# Replacements in a minibinder against a putative zinc ribbon protein

The target is a putative zinc ribbon domain-containing protein from the Patescibacteria group.

Target sequence: MEEKPRCQSCGMPLGIGFYGTDADGRASEEYCKLCFENGRFREPNLTLEEMIGRSIANMVDDLYMRQEEAEHLATTVIPKLKRWVGTPQIK

Starting minibinder sequence: QTIEEYLKEMLKNTKSEYYKELIKEFLEVTKIAKKLKSFRSDMVVYFLYNILIEAINNKLPKEIVEKIKKYFKKIKKKLEKKAKKKKQ

Backbone model:
Amino acid sequence: MEEKPRCQSCGMPLGIGFYGTDADGRASEEYCKLCFENGRFREPNLTLEEMIGRSIANMVDDLYMRQEEAEHLATTVIPKLKRWVGTPQIK
Amino acid sequence: QTIEEYLKEMLKNTKSEYYKELIKEFLEVTKIAKKLKSFRSDMVVYFLYNILIEAINNKLPKEIVEKIKKYFKKIKKKLEKKAKKKKQ
């Protein structure tokens, strides 16, 4: 298992230039800047299903990844992230 | 420290010409992505950034780096087409 931190909203590895910011302006330890800024999620009403769907579309349409591979990666990784694991699933 | 600042420092410290070429290709992708100013183009940039950093850190051989560079060029071309359509 890799020890690099990952954005707990979108699943991308965190690194120099990609950290989001907390409310005090310090770098977030958990979220990337595409998802989190000034202590808030950029899209606070985004659902788990929407994040998964957006990630699959991005991987397939923009990054030329195979559909089945993108689906497997997104559905395996994203639901386990901190932002999503504590959210009740709609039945 | 910004991605651009970090990569500029890496260019100074990298002796391998094919790693330098890969970094430069990535930076060209970022320039085009800035024209699009979208969440999806930013995600593309970060995905490629992670590939770049892993390639350098794992010291991947020239053959693999050249395949990665071709992939970056393919992505750059697609983003260029999107940027042209947005202007129209």

All structures and changes in binding described here are computed predictions, untested by measurement.

## 1. Asp42Glu and Tyr46Phe

The starting design is the first template. In its third helix, Asp42 rests on target Leu34, while Tyr46 lies against target Met12, Pro13 and Phe18 and hydrogen-bonds to the Pro13 backbone. According to the prediction, the Asp42Glu/Tyr46Phe variant binds about as well as the template, which is kept.

Glu42 still meets Leu34. Phe46 loses the hydrogen bond but adds target Cys32. Elsewhere, binder Val45 reaches Phe18, and binder Glu54 loses its salt bridge to target Lys4. These gains and losses may balance.

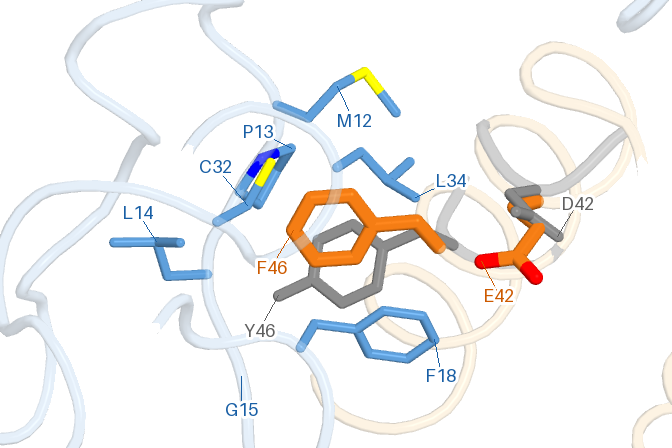
Tyr46Phe and Asp42Glu near target Met12, Pro13, Phe18 and Leu34, with old side chains gray, new ones orange and target residues blue. These views use one predicted model apiece and draw its polar contacts as dashes; only those that persist from model to model count as bonds in the text.

## 2. Lys78Ser and Lys82Arg

In the binder's fourth helix, Lys78 lies on target Tyr64 and hydrogen-bonds to the backbone of target Asp61, while Lys82 pairs with target Asp62. Built from the template, the Lys78Ser/Lys82Arg variant is predicted to be neither stronger nor weaker, and is set aside.

Ser78 hydrogen-bonds to Tyr64, and Arg82 preserves the salt bridge. The retained charge and new polar contact may make up for the shorter side chain at 78.

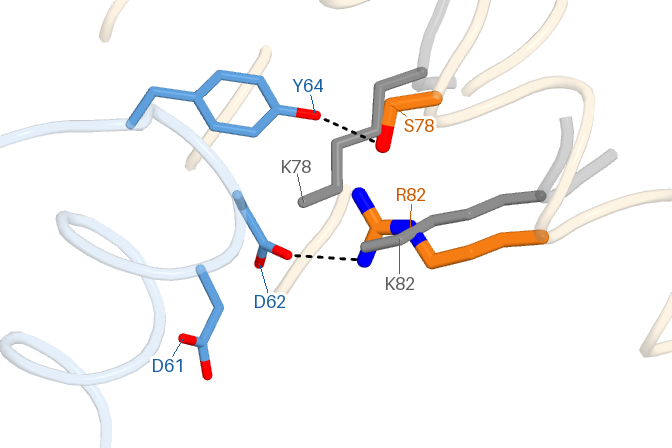
Lys78Ser and Lys82Arg beside target Asp61, Asp62 and Tyr64.

## 3. Gln1Met and Leu48Lys

Gln1, at the binder's amino terminus, grazes target Ile16 and Gly17; Leu48, in the third helix, only brushes target Leu63. Carrying Gln1Met and Leu48Lys, the binder is expected to attach far less firmly, so the template stays.

The variant cannot be placed reliably on the target. A charge at 48 may disturb the binder's own hydrophobic packing, although the effects of the two replacements cannot be separated.

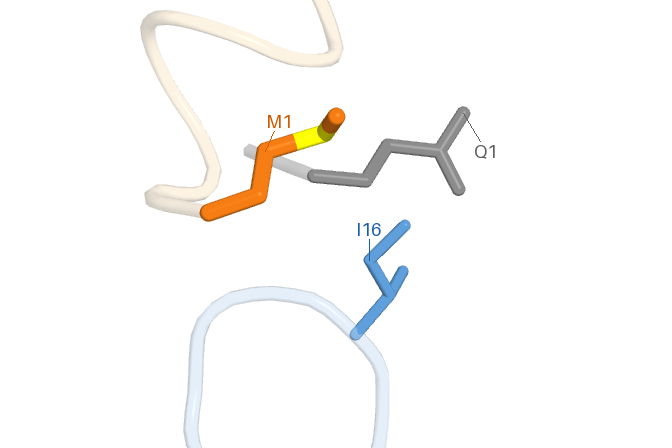
Gln1Met near target Ile16.

## 4. Val44Leu

Binder Val44, in the third helix, sits against target Asp62 and Leu63. The prediction has the Val44Leu variant binding worse than the template, and valine is retained.

No dependable bound structure emerges. Leucine is also hydrophobic but reaches farther from the helix, which suggests that space here is limited.

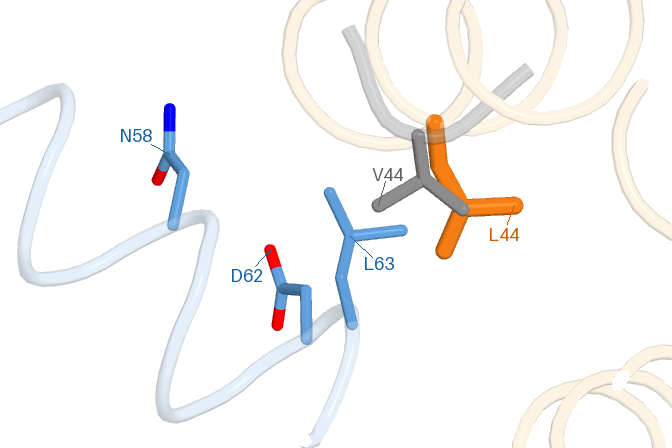
Val44Leu among target Asn58, Asp62 and Leu63.

## 5. Tyr46Phe

Made alone, Tyr46Phe removes the binder hydroxyl that bonds to the backbone of target Pro13, leaving the ring that meets target Met12, Pro13 and Phe18. The resulting variant is modelled as neither a stronger nor a weaker binder, and the template stands.

Phe46 still lies on Pro13 and Phe18, though it loses Met12. The hydrogen bond appears dispensable, perhaps because it only replaces bonds to water.

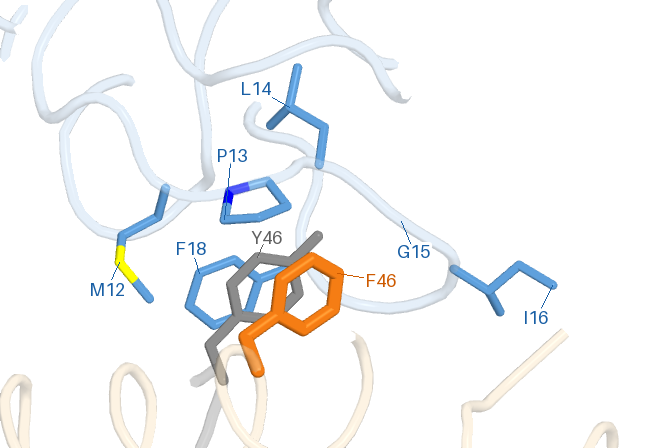
Tyr46Phe with target Met12, Pro13 and Phe18.

## 6. Arg40Asn

Arg40, early in the binder's third helix, forms a salt bridge with target Asp62. With Arg40Asn, the binder is expected to attach about as firmly as before, and the replacement is not adopted.

The bridge disappears, but Asn40 makes a backbone hydrogen bond with target Asn58, and binder Asn50 bonds to target Lys4. Either these compensate or the ion pair contributes little.

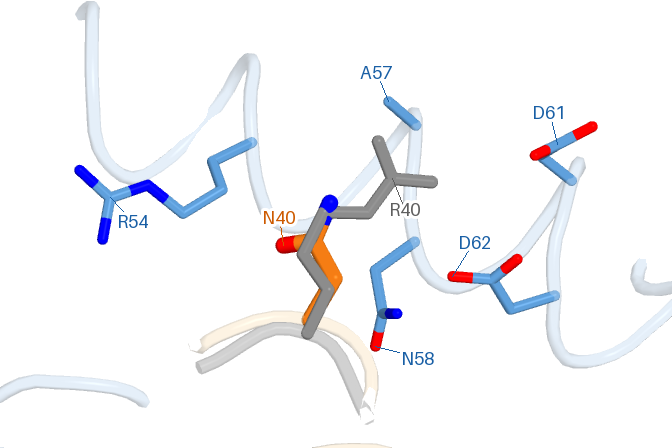
Arg40Asn near target Arg54, Asn58 and Asp62.

## 7. Glu54Asp

Farther along the same helix, binder Glu54 pairs with target Lys4. According to the prediction, the Glu54Asp variant binds much like the template, which remains in use.

Asp54 keeps the salt bridge, while binder Tyr46 loses its packing against target Pro13. The flexible lysine can probably reach an acid of either length.

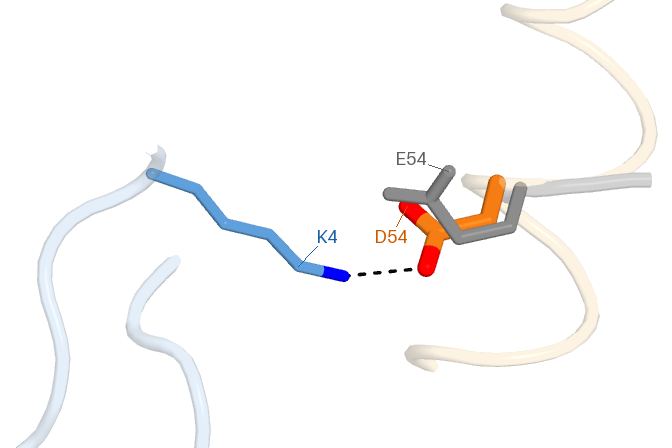
Glu54Asp beside target Lys4.

## 8. Tyr46Val, Phe47Tyr and Lys78Tyr

Binder Tyr46 covers target Met12, Pro13 and Phe18; Phe47 spans target Met12 and Leu63; and Lys78 meets target Asp61 and Tyr64. The variant built with Tyr46Val, Phe47Tyr and Lys78Tyr has about the template's computed affinity and is not carried forward.

Val46 keeps Met12 and Phe18, and Tyr47 keeps both partners. Tyr78 preserves the lysine's contacts and also packs against and hydrogen-bonds to target Asp62. Position 46 seems not to require a ring, although gains at 78 could mask a loss.

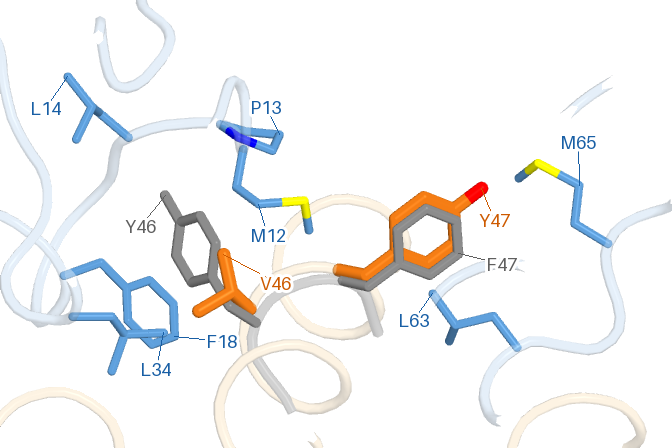
Tyr46Val and Phe47Tyr with target Met12, Pro13, Phe18 and Leu63.

## 9. Asn57Glu

Binder Asn57, late in the third helix, has no lasting contact with the target. Carrying Asn57Glu, the binder is predicted to attach with roughly equal firmness, leaving the template unchanged.

Glu57 finds no regular partner either, and the bridge from binder Glu54 to target Lys4 is lost. That bridge seems to matter little.

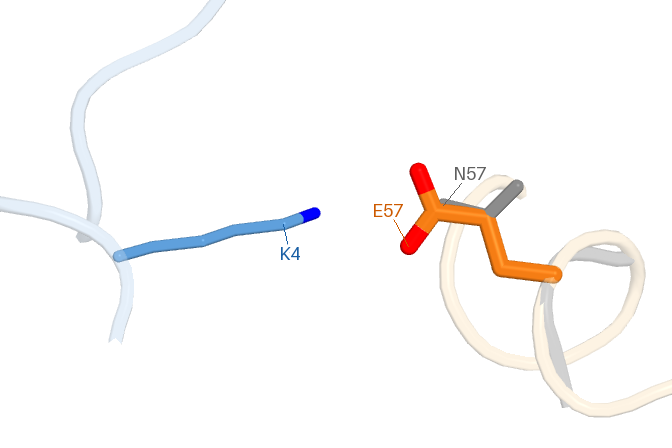
Asn57Glu shown with target Lys4.

## 10. Val44Thr

Val44Thr exchanges a methyl group for a hydroxyl where the binder rests on target Asp62 and Leu63. By prediction, this variant binds better than the template, and it becomes the new template.

Thr44 keeps Leu63 and hydrogen-bonds to target Asn58. Binder Arg40 gains contact with target Ala57, while binder Glu54 loses its bridge. Unlike leucine, threonine preserves valine's compact, branched shape, so it probably satisfies a polar neighbor without crowding the site.

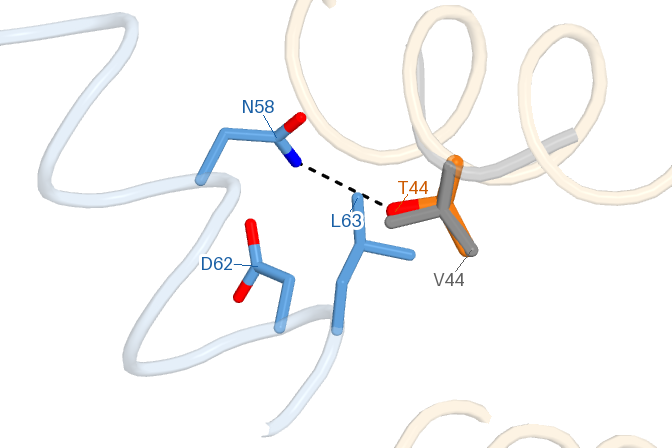
Val44Thr among target Asn58, Asp62 and Leu63.

## 11. Met43Glu and Tyr49Gln

In the template's third helix, Met43 lies against target Met12 and Leu34, and Tyr49 skims target Ile16. Built from this template, the Met43Glu/Tyr49Gln variant is predicted to be the weaker binder and is dropped.

Glu43 touches target Leu34 and Asn58 but leaves Met12, while Gln49 stays at the fringe of Ile16. Binder Ile3, Arg40 and Phe47 also lose contacts. Burying a carboxylate among hydrophobic groups is probably costly, though losing the ring at 49 may contribute.

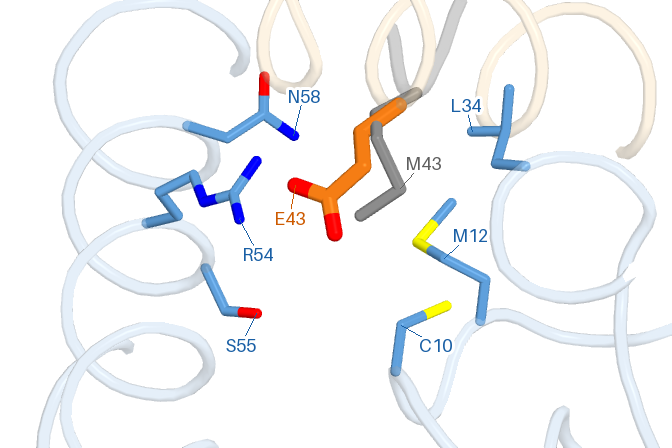
Met43Glu with target Cys10, Met12, Leu34 and Asn58.

## 12. Thr44Tyr, Tyr46Lys and Ile75Arg

Binder Thr44 engages target Asn58 and Leu63, and Tyr46 meets target Met12 through Gly15 as well as Phe18. Ile75, in the fourth helix, rests on target Leu63 and Tyr64. With Thr44Tyr, Tyr46Lys and Ile75Arg, the binder is expected to hold far less firmly, and none is kept.

Its position on the target is too uncertain to assign contacts. A large ring at 44 and charges at two hydrophobic sites are all plausible causes.

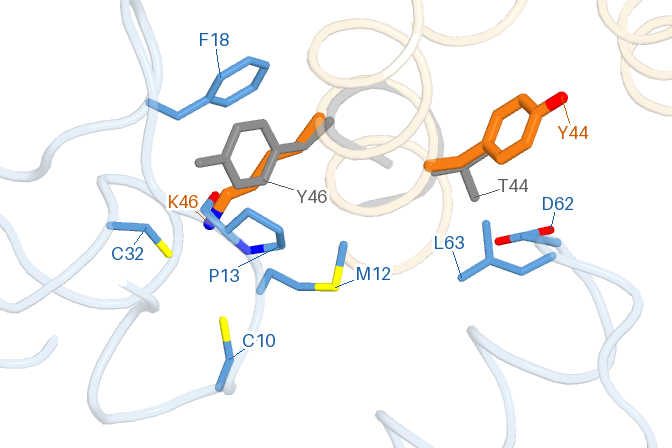
Tyr46Lys and Thr44Tyr with target Met12, Phe18, Asp62 and Leu63.

## 13. Tyr49Val

Binder Tyr49 makes only glancing contact with target Ile16. According to the prediction, the Tyr49Val variant binds worse than the template, so tyrosine stays.

Val49 has no persistent partner. Binder Phe47 loses target Met65, and binder Lys78 comes off target Tyr64. The local contacts hardly explain the result; the ring may help seat the helix, or valine may suit this stretch of helix poorly.

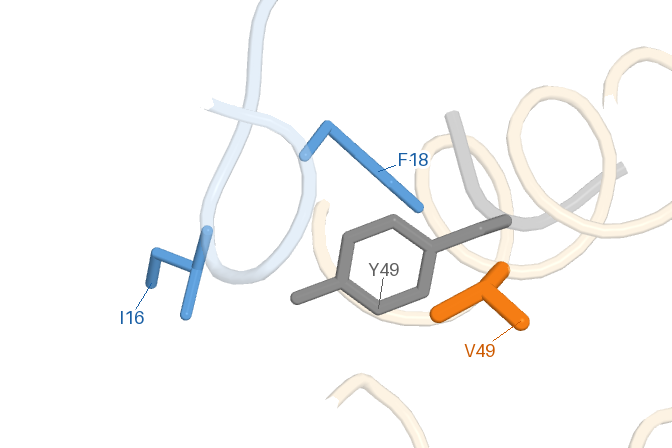
Tyr49Val near target Ile16 and Phe18.

## 14. Ile3Ala and Ile75Val

Ile3, in the binder's first helix, touches target Gly17, and binder Ile75 lies on target Leu63 and Tyr64. The Ile3Ala/Ile75Val variant shortens both side chains. It is computed to be the stronger binder and takes over as template.

Ala3 now meets target Phe18, Val75 retains both partners, and binder Tyr46 gains target Cys32. Smaller groups may let the helices settle closer to the target, but neither replacement can be credited alone.

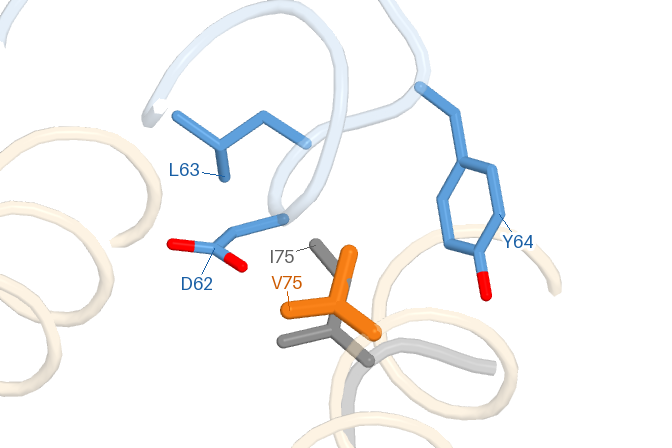
Ile75Val beside target Asp62, Leu63 and Tyr64.

## 15. Met43Ile and Lys74Val

Binder Met43 nestles among target Cys10, Met12 and Leu34, while Lys74, in the fourth helix, lies along target Tyr64. Carrying Met43Ile and Lys74Val, the binder is predicted to attach far less firmly, and the template is retained.

Ile43 trades Cys10 for target Asn58, and Val74 still touches Tyr64. Such modest shifts do not explain so large a loss. Both new residues branch next to the backbone, which may strain the helices or their fit.

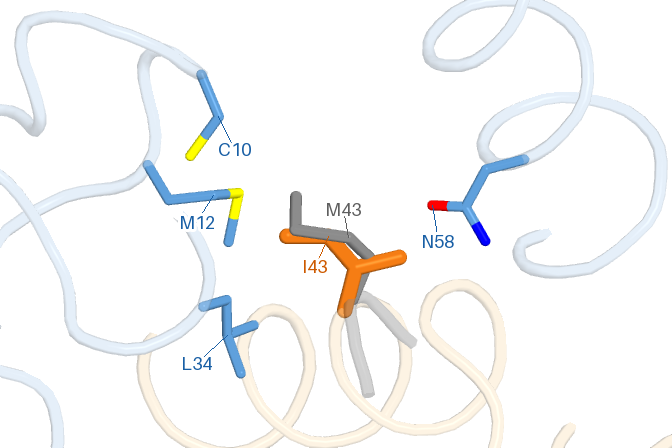
Met43Ile among target Cys10, Met12, Leu34 and Asn58.

## 16. Tyr46Leu and Lys74Glu

Binder Tyr46 now contacts target Met12, Phe18, Cys32 and Leu34 and bonds to the Pro13 backbone; binder Lys74 rests on target Tyr64. The Tyr46Leu/Lys74Glu variant is predicted to bind worse than the template and is discarded.

Leu46 keeps the nonpolar contacts, and binder Asn50 takes up a bond to Pro13, but Glu74 scarcely reaches Tyr64. That lost packing, or an added acid near target Asp61 and Asp62, may be responsible, though a poorer fit of leucine cannot be excluded.

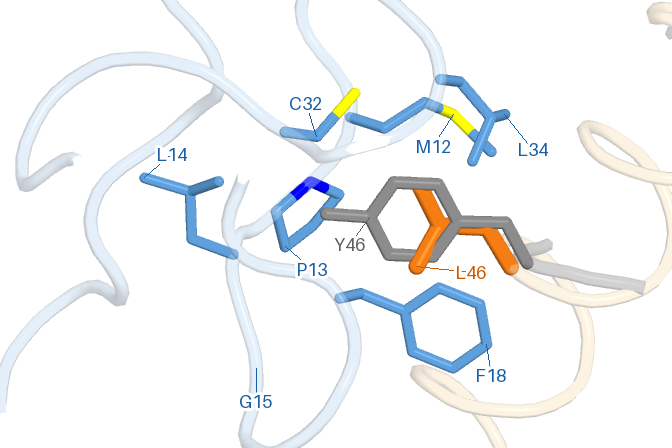
Tyr46Leu with target Met12, Pro13, Phe18, Cys32 and Leu34.

## 17. Asp42Met, Tyr46Met and Asn57Glu

Binder Asp42 sits on target Leu34, binder Tyr46 fills the adjoining hydrophobic patch, and binder Asn57 lacks a stable partner. Built from the template, the Asp42Met/Tyr46Met/Asn57Glu variant is modelled as the stronger binder, and all three replacements are kept.

Met42 rests on Leu34, Met46 covers target Met12, Phe18, Cys32 and Leu34 without the hydrogen bond, and Glu57 pairs with target Lys4. Binder Phe39 gains target Cys35 and binder Val45 gains Phe18, while binder Met43 leaves target Cys10 and Leu34 for Ser55. Flexible, nonpolar methionines plausibly suit this surface. Asn57Glu alone made little difference on an earlier template, but its share here is unknown.

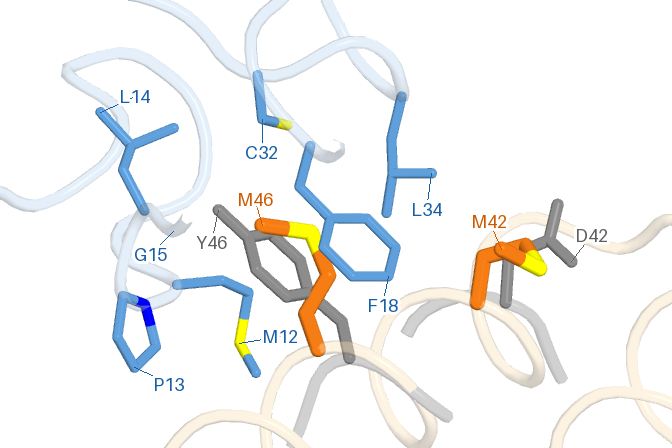
Tyr46Met and Asp42Met with target Met12, Phe18, Cys32 and Leu34.

## The final design

Variant 17 is the best design overall, combining Ile3Ala, Asp42Met, Val44Thr, Tyr46Met, Asn57Glu and Ile75Val. It is predicted to bind far better than the starting design, and its interface is modelled with confidence.

Final sequence: QTAEEYLKEMLKNTKSEYYKELIKEFLEVTKIAKKLKSFRSMMTVMFLYNILIEAIENKLPKEIVEKIKKYFKKVKKKLEKKAKKKKQ

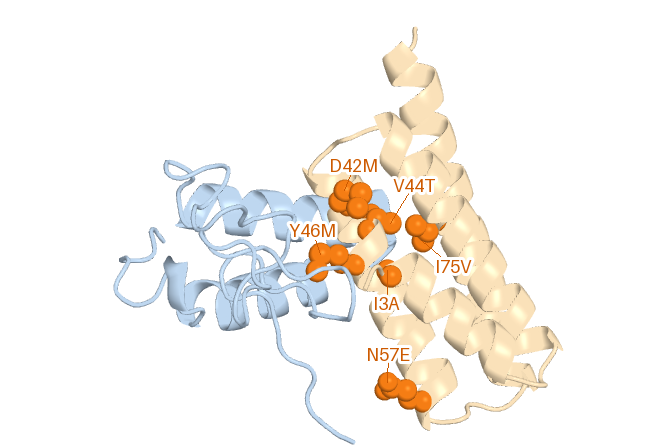
The whole final complex, with the target pale blue, the binder pale orange and side chains that differ from the start as orange spheres.

## What this target wants from a binder

The predictions favor a third helix that lays nonpolar side chains across target Met12, Phe18, Cys32 and Leu34, using binder Phe39, Met42, Met43, Val45, Met46 and Phe47. Position 46 can do without its hydroxyl or ring. Single replacements most clearly support threonine at 44, compact and able to bond to target Asn58, and keeping tyrosine at 49.

In the favored fourth helix, Tyr71, Lys74, Val75 and Lys78 cover target Leu63 and Tyr64. Smaller residues at binder positions 3 and 75 are favored as a pair. Complementary charges face target Lys4 and Asp62, although individual salt bridges appear to count for little.

The predictions argue against extra bulk at binder position 44 and valine at 49. Less certainly, because these replacements come in combinations, they also discourage glutamate or isoleucine at 43, valine or glutamate at 74, and positive charges at 46, 48 or 75.